Mutating a minibinder against a group II intron maturase domain

The target was a group II intron maturase-specific domain-containing protein from Bacteroidaceae.

Target sequence: MHKSSREAFTGFQPRISMKATTKIRATMRSWNLKSKSHTPLDCIAQMVNHILRGWINYYGKYGGKSFQKLLGYFDLLLARWAKVKYKTFRRKPMYVILKWLGNIADRNAVFYHWQIGLKPAKGTIKL

Starting minibinder sequence: MITRKEIEIEFAYLMRFFEFTKEEEERFRDYMEKVLERLRRGEISDEDAYDELFEKFFDIYDKRQ

Folding the sequences together gives this model.
């Protein structure tokens, strides 16, 4: 088991730098997905997929948990977009929306990270 | 209306997934109590409560790094 020694080796020293993760999150927030409630999901994917692919190709091999959290952060921003766009979600807990996104990713992985298996909450929120 | 318990469970999961430190979790829980009290009083909607909670959640997470 690699827990203690590997986590000490890879703990707060991720393969992707803190500066890079901060910049990536700032870029994701700059897309302001919450305000694009009139934009369909596949159009959002077309807008950002080349950027996601670039980050995944550069960081994905060595990024580990820190990079997985970045993609989870994006999926959470996407869940907020869905909550604004669809009236049926406005009074629903976020796990319902994340599960809905995970089901879409299973049927039609429009975002690059979904295509390689990095899907919203992995459909695993149990509440 | 979404219950207080459902909101608390959801954000506990999110804080675990994003690996909040004990200090970060305490800061967020203190904020969450204030928002949930305003929701209970009818001062904000559950949509507003979620917006406020996610803004604070992201603020805490972004500043850790």
């Amino acid at each position: 088991m690699h827990k203690s020694s590997r986590e000490a080796f890879t703990g707060f020293q991720p393969r992707i730098s803190m500066k890079a993760t901060t910049k990536i999150r700032a870029t994701m927030r700059s897309w302001n997905l919450k305000s694009k409630s009139h934009t369909p999901l596949d159009c959002i994917a077309q807008m950002v997929n080349h950027i996601l692919r670039g980050w995944i190709n550069y960081y994905g091999k060595y990024g580990g948990k820190s990079f997985q959290k970045l993609l989870g952060y994006f999926d959470l921003l996407l869940a907020r977009w869905a909550k604004v766009k669809y009236k049926t979600f406005r009074r629903k807990p976020m796990y319902v929306i994340l599960k809905w996104l995970g089901n879409i990713a299973d049927r039609n992985a429009v975002f690059y990270h979904w295509q390689i298996g990095l899907k919203p909450a992995k459909g695993t929120i149990k509440l | 209306m979404i219950t207080r318990k459902e909101i608390e469970i959801e954000f506990a999961y999110l804080m675990r997934f994003f690996e909040f430190t004990k200090e970060e979790e305490e800061r967020f829980r203190d904020y969450m109590e204030k928002v949930l009290e305003r929701l209970r009083r009818g001062e904000i909607s559950d949509e507003d409560a979620y917006d406020e909670l996610f803004e604070k959640f992201f603020d805490i997470y972004d500043k850790r790094q």

All structures were modelled, and every gain, loss or preservation of binding was computed rather than measured.

Round 1. The mutation E55K, in helix 3 of the binder, was predicted to destabilize the complex. Glu55 had formed salt bridges with the target's Arg29, Lys34 and Arg80, and had also rested against Arg80. The lysine variant could not be placed reliably on the target, so its own contacts were unknown. A positive charge facing this basic cluster would presumably turn attraction into repulsion. The starting design remained the current lead.

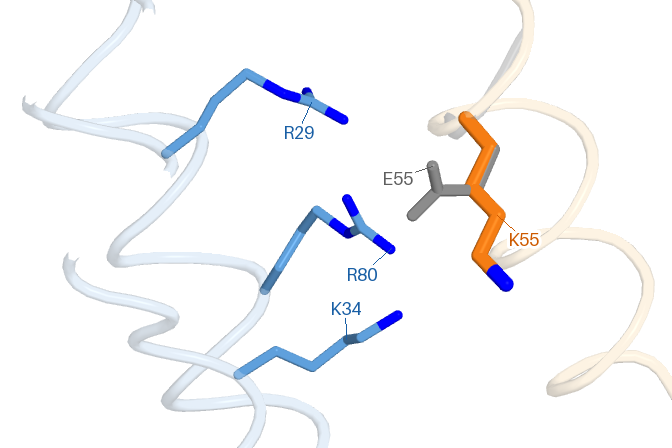
Close-up of E55K overlaid on the earlier design's pose near target Arg29, Lys34 and Arg80, with the old side chain gray, the new one orange and target residues blue. The close-ups each come from a single predicted structure, whose polar contacts are dashed; a bond that most other predictions lack is treated as absent in the text.

Round 2. Together, F18D in helix 1 and E47D in helix 3 were predicted to be damaging. The binder's Phe18 had lain against target Lys69, Tyr73 and Leu76, and its Glu47 against target Arg90. The variant had no well-defined binding mode. Replacing an aromatic ring with a small carboxylate beside a tyrosine and a leucine seemed the likelier cause, since E47D only shortened an acid, but neither mutation was tested alone. Both were dropped.

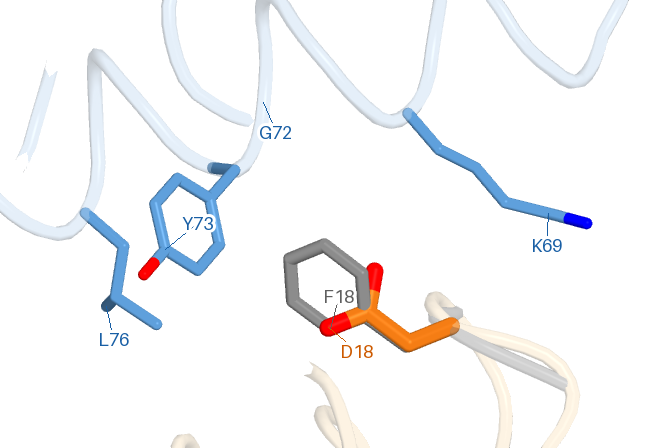
F18D overlaid on the earlier pose, with target Lys69, Gly72, Tyr73 and Leu76.

Round 3. The pair D46N and E55I was predicted to destabilize the complex and was not kept. Asp46, in the binder's helix 3, had formed a salt bridge with target Arg91, while Glu55 faced target Arg29, Lys34 and Arg80. Asparagine retains the shape of aspartate without its charge, and isoleucine offers only hydrocarbon. No dependable model of the complex emerged. The loss of negative charge opposite a basic surface was a plausible explanation, though the cost could not be divided between the sites.

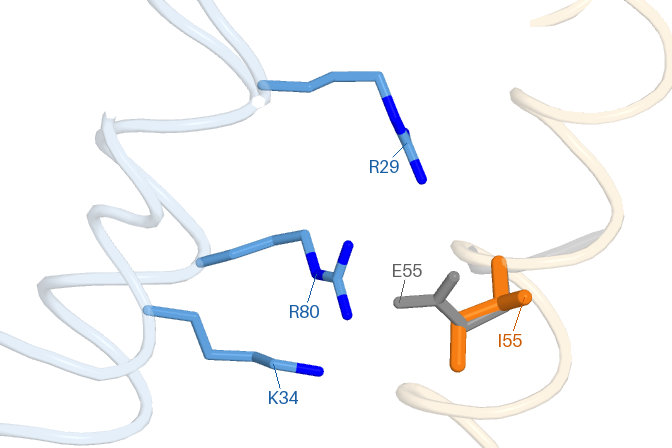
E55I superposed on the earlier pose, beside target Arg29, Lys34 and Arg80.

Round 4. Combining E10M with D62M was predicted to be damaging. In the binder's helix 1, Glu10 had packed against target Met94 and hydrogen-bonded to its backbone. Near the end of helix 3, Asp62 had formed salt bridges with target Arg25 and Arg29 and a hydrogen bond with Tyr73. Methionine can pack, but it is a poor substitute for a carboxylate in such polar interactions, so either mutation could have contributed. The variant's position on the target was uncertain, and the current lead stayed as it was.

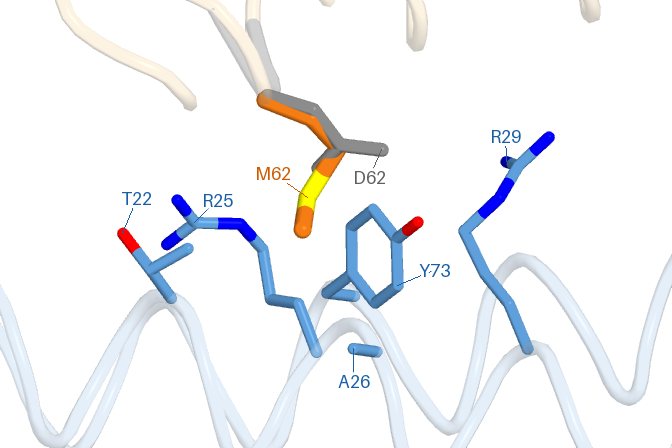
D62M overlaid on the earlier pose, with target Thr22, Arg25, Ala26, Arg29 and Tyr73.

Round 5. E10D with E55R was predicted to destabilize the complex. The first mutation shortened the binder's acid beside target Met94 by a methylene group. The second put a positive side chain where Glu55 had paired with target Arg29, Lys34 and Arg80. With no trustworthy model to inspect, charge reversal was the natural suspect, given round 1, and the result said little about Asp10 itself. The pair was discarded.

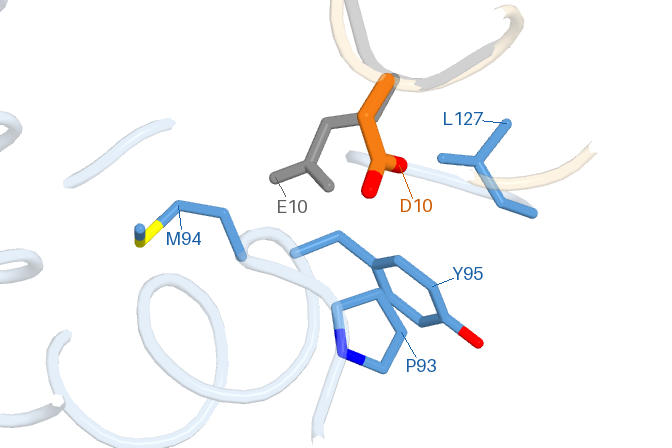
E10D placed on the earlier pose, near target Pro93, Met94, Tyr95 and Leu127.

Round 6. E10N and E47M together were predicted to be tolerated, with no clear change in binding. The binder's Asn10 preserved both the packing against target Met94 and the hydrogen bond to its backbone, suggesting that this bond needed a polar group but not a charge. Met47 still lay against target Arg90 and also reached Val84. Elsewhere, the binder's Asp46 switched its salt bridge from target Arg91 to Arg90, its Ile2 left target Pro93, and its Glu55 lost the bridge to target Lys34. The gains and losses may have balanced, and the current lead was retained.

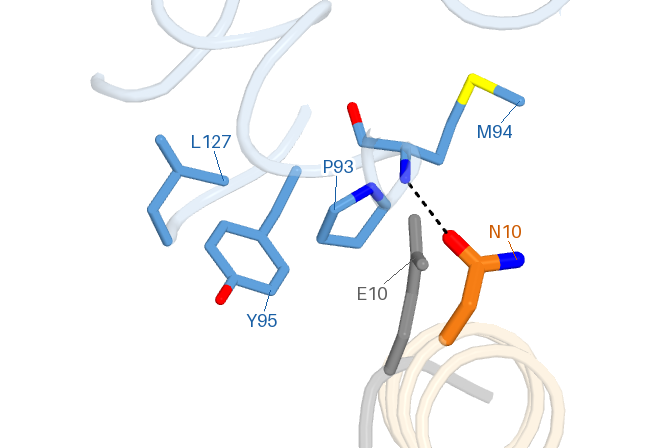
Close-up of E10N with target Pro93, Met94, Tyr95 and Leu127.

Round 7. On its own, E55W was predicted to be damaging and was not adopted. The binder again gave up the carboxylate that paired with target Arg29, Lys34 and Arg80, and no convincing arrangement of the complex was found. Tryptophan can stack against arginine, but that possibility evidently did not compensate. Since an uncharged replacement also fared poorly, the site appeared to want an acid, beyond simply excluding positive charge.

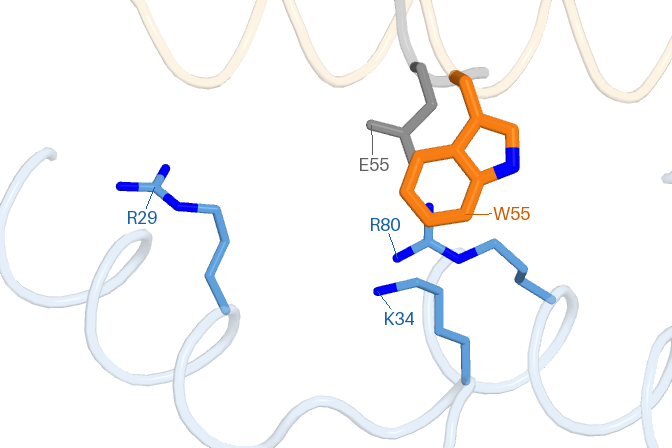
Close-up of E55W with target Arg29, Lys34 and Arg80.

Round 8. The mutations M1K and Y13I were predicted to leave the stability of the complex about the same. At the binder's N-terminus, Lys1 only grazed target Arg91, as Met1 had. In helix 1, Tyr13 had lacked a consistent partner, and Ile13 just brushed target Leu127. The binder's Asp62 gained packing against target Arg25, while its Glu47 came away from target Arg90 and its Glu55 lost the bridge to target Lys34. Both mutated positions were peripheral in this design, which probably explained the indifference. Neither mutation was carried forward.

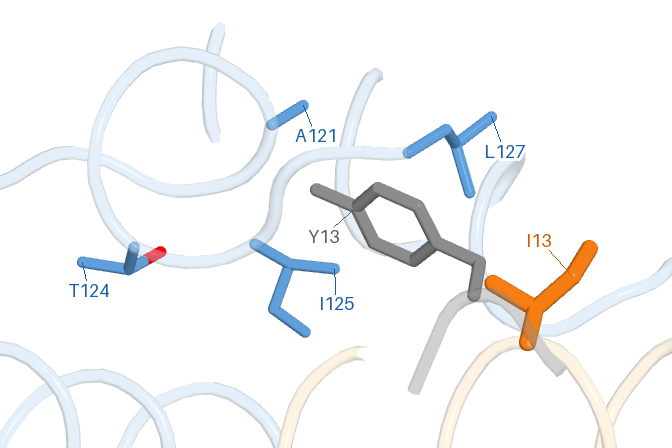
Close-up of Y13I with target Ala121, Thr124, Ile125 and Leu127.

Round 9. E19K combined with E55I was predicted to destabilize the complex. Glu19, in the loop after the binder's helix 1, had formed salt bridges with target Lys65 and Lys69 and packed against the latter. A lysine there would face like charges, while Ile55 again removed the acid opposite target Arg29, Lys34 and Arg80. The variant could not be positioned with confidence and was set aside. Because losing Glu55 had been costly by itself, this round did not establish how much Glu19 mattered.

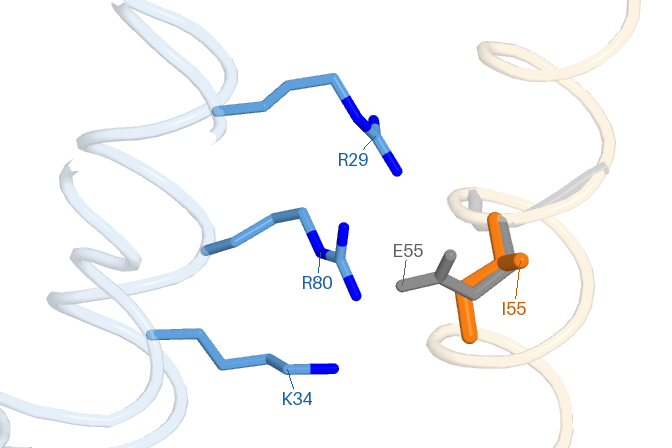
E55I overlaid on the earlier pose, with target Arg29, Lys34 and Arg80.

Round 10. The single mutation F17K, in helix 1, was predicted to stabilize the complex greatly. The binder's Phe17 had made only glancing contact with target Lys69, whereas Lys17 hydrogen-bonded to the backbone of Lys126, near the target's C-terminus. The neighbouring binder residue Phe18 gained packing against target Ile125, although binder Ile2 and Phe54 lost their contacts with target Pro93 and Leu76, respectively. A long, flexible side chain with a polar tip may have suited this edge of the interface better than an underused aromatic ring. The F17K variant became the current lead.

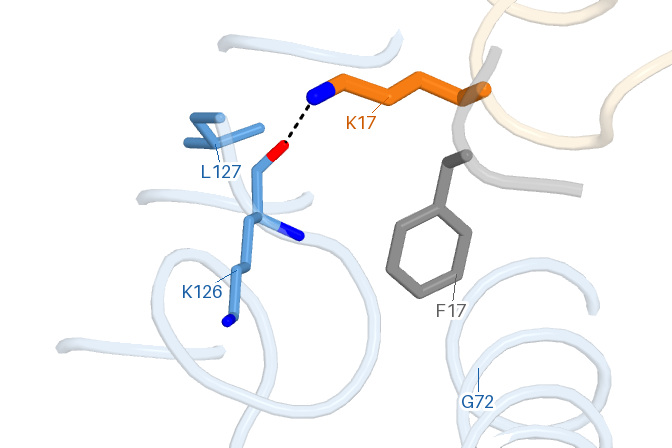
Close-up of F17K with target Gly72, Lys126 and Leu127.

Round 11. E55K, now made in the design carrying Lys17, was predicted to be severely damaging. As in round 1, it removed the binder's salt bridges to target Arg29, Lys34 and Arg80 and left no reliable model of the bound state. The improvement in helix 1 apparently could not offset a charge reversal in helix 3. The current lead kept Glu55.

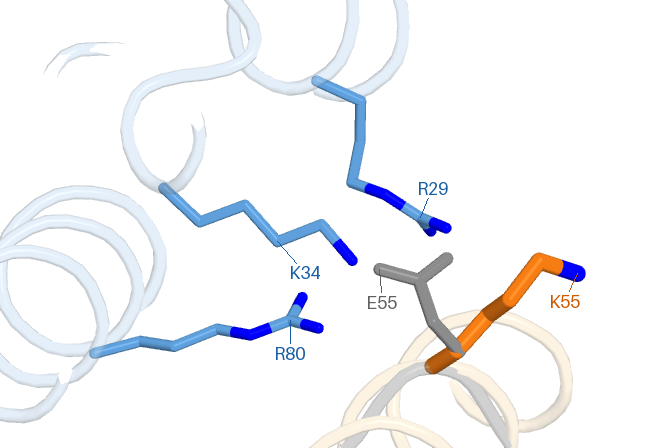
E55K superposed on the preceding lead's pose, near target Arg29, Lys34 and Arg80.

Round 12. The adjacent helix 3 mutations Y50Q and D51Y were predicted to destabilize the complex strongly. In the current lead, Tyr50 packed against target Lys83, while Asp51 formed salt bridges with target Lys34 and Arg80 and a backbone hydrogen bond to Arg80. The pair removed a ring from one site and replaced a compact acid with a bulky ring at the next. Lost packing, lost charge pairing or crowding could each have contributed, but the variant's placement was too uncertain to distinguish them. It was not kept.

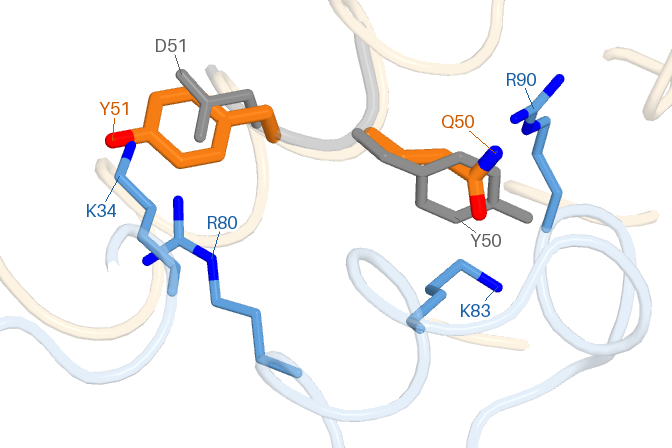
D51Y and Y50Q overlaid on the earlier pose, with target Lys34, Arg80, Lys83 and Arg90.

Round 13. Q65N, at the binder's C-terminus, was predicted to be tolerated, with little effect either way. In the current lead, Gln65 only skimmed target Met18, Thr21, Thr22 and Arg25, and the shorter Asn65 made no persistent contact. There was probably little to lose at this loosely engaged chain end. Gln65 was retained.

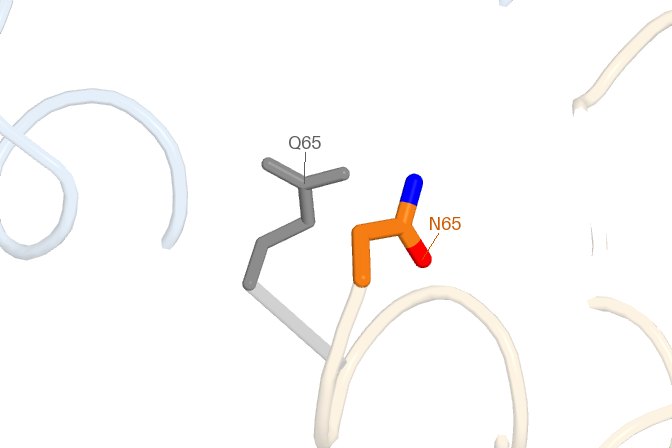
Close-up of Q65N with the old binder laid onto the new pose, where no target residue is near enough to be drawn.

Round 14. For F58Y, in helix 3, the prediction was a large destabilization of the complex. The binder's Phe58 had nestled against target Arg29, Tyr73, Leu76 and Leu77. Tyrosine adds only a hydroxyl, yet the variant had no well-supported binding mode. This largely hydrophobic site may have lacked room for the longer side chain, or a partner for its polar tip. The mutation was dropped.

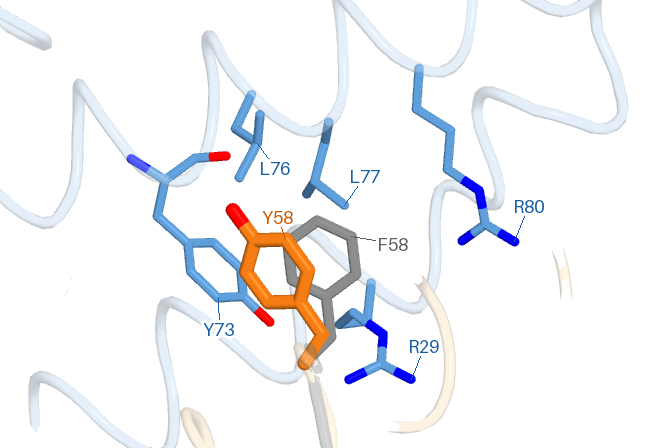
F58Y overlaid on the earlier pose, among target Arg29, Tyr73, Leu76, Leu77 and Arg80.

Round 15. E10D together with F58L was predicted to be highly advantageous. The binder's Asp10 kept the packing against target Pro93 and Met94 and the hydrogen bond to the Met94 backbone. Leu58 stayed against target Arg29, Tyr73 and Leu77 but did not reach Leu76. The binder's Lys17 exchanged its hydrogen bond to target Lys126 for packing against Leu98. Binder Asp46 gained a salt bridge to target Arg90, and binder Tyr50 gained packing against target Arg80. The contact of binder Leu14 with target Leu76 was lost, as was the backbone hydrogen bond from binder Asp51 to target Arg80.

A smaller nonpolar residue at 58 may have let helix 3 settle more comfortably, which would fit the result with tyrosine. However, neither mutation was isolated, and the contacts alone did not account for so large a gain. Both were carried forward with Lys17 as the current lead.

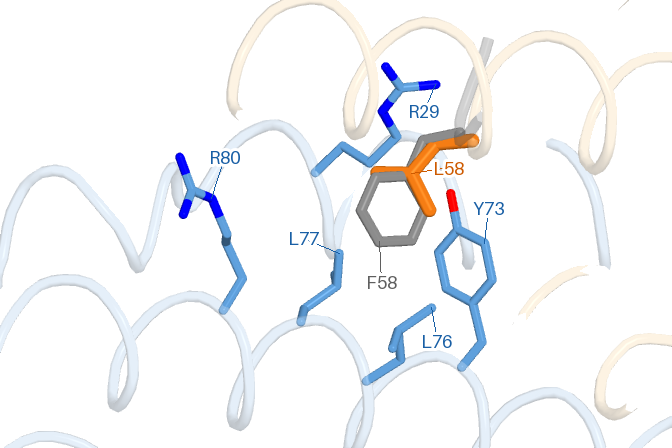
Close-up of F58L with target Arg29, Tyr73, Leu76, Leu77 and Arg80.

Round 16. I2L, near the binder's N-terminus, was predicted to be tolerated but brought no clear advantage. Ile2 had only brushed target Arg90 and Arg91, while Leu2 packed against Arg91. At the other end of the binder, Gln65 lost its packing against target Arg25. Such small shifts at the termini seemed to matter little, and the current lead was unchanged.

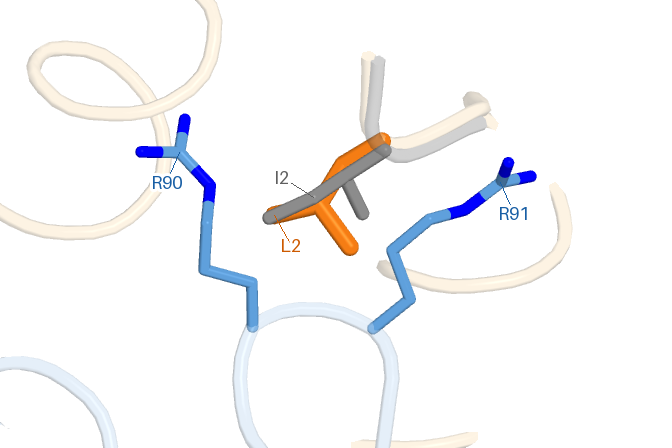
Close-up of I2L with target Arg90 and Arg91.

The best design overall came from round 15 and carried E10D, F17K and F58L. Its interface was modelled with confidence, and it was predicted to form a far more stable complex than the starting design.

Final sequence: MITRKEIEIDFAYLMRKFEFTKEEEERFRDYMEKVLERLRRGEISDEDAYDELFEKFLDIYDKRQ

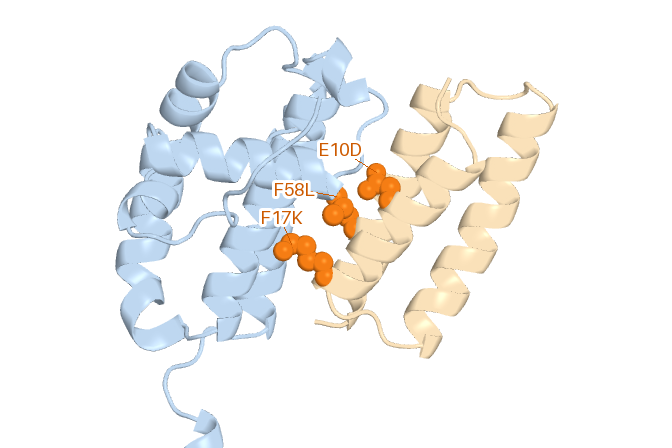
The whole final complex, with the target pale blue, the binder pale orange and the side chains that differ from the start as orange spheres.

Against this target, the predictions favored an acidic helix 3 with a nonpolar centre. The firmest evidence was for the binder's Glu55, which paired with target Arg29 in the final model: every variant that replaced it with a basic, aliphatic or aromatic residue fared worse. Around it, binder Asp51 paired with target Lys34 and Arg80, Asp59 with Arg29, Asp62 with Arg25 and Arg29, and Asp46 and Glu47 with Arg90. These acids looked worth keeping, though none was tested alone and position 47 accepted methionine in one pair. The binder's Tyr50, Phe54, Leu58 and Tyr61 supplied the packing, across a target surface that included Tyr73, Leu76, Leu77, Arg80 and Met94. Position 58 appeared to want a nonpolar side chain no larger than phenylalanine, with leucine in the best design.

On helix 1, the models favored a hydrogen-bond acceptor at position 10 for the backbone of target Met94, and nonpolar residues at 14 and 18 against target Met94 and Leu76. The binder's Glu19, just beyond, paired with target Lys69. Lysine was strongly preferred to phenylalanine at position 17 even though its partner changed between models, so the preference for acids did not extend across the whole binder. The termini were permissive but offered no predicted gain. The changes to avoid were removing or reversing the charge at 55, adding a hydroxyl at 58 and, on the weaker evidence of paired mutations, giving up the rings at 18 and 50 or the acids at 51 and 62.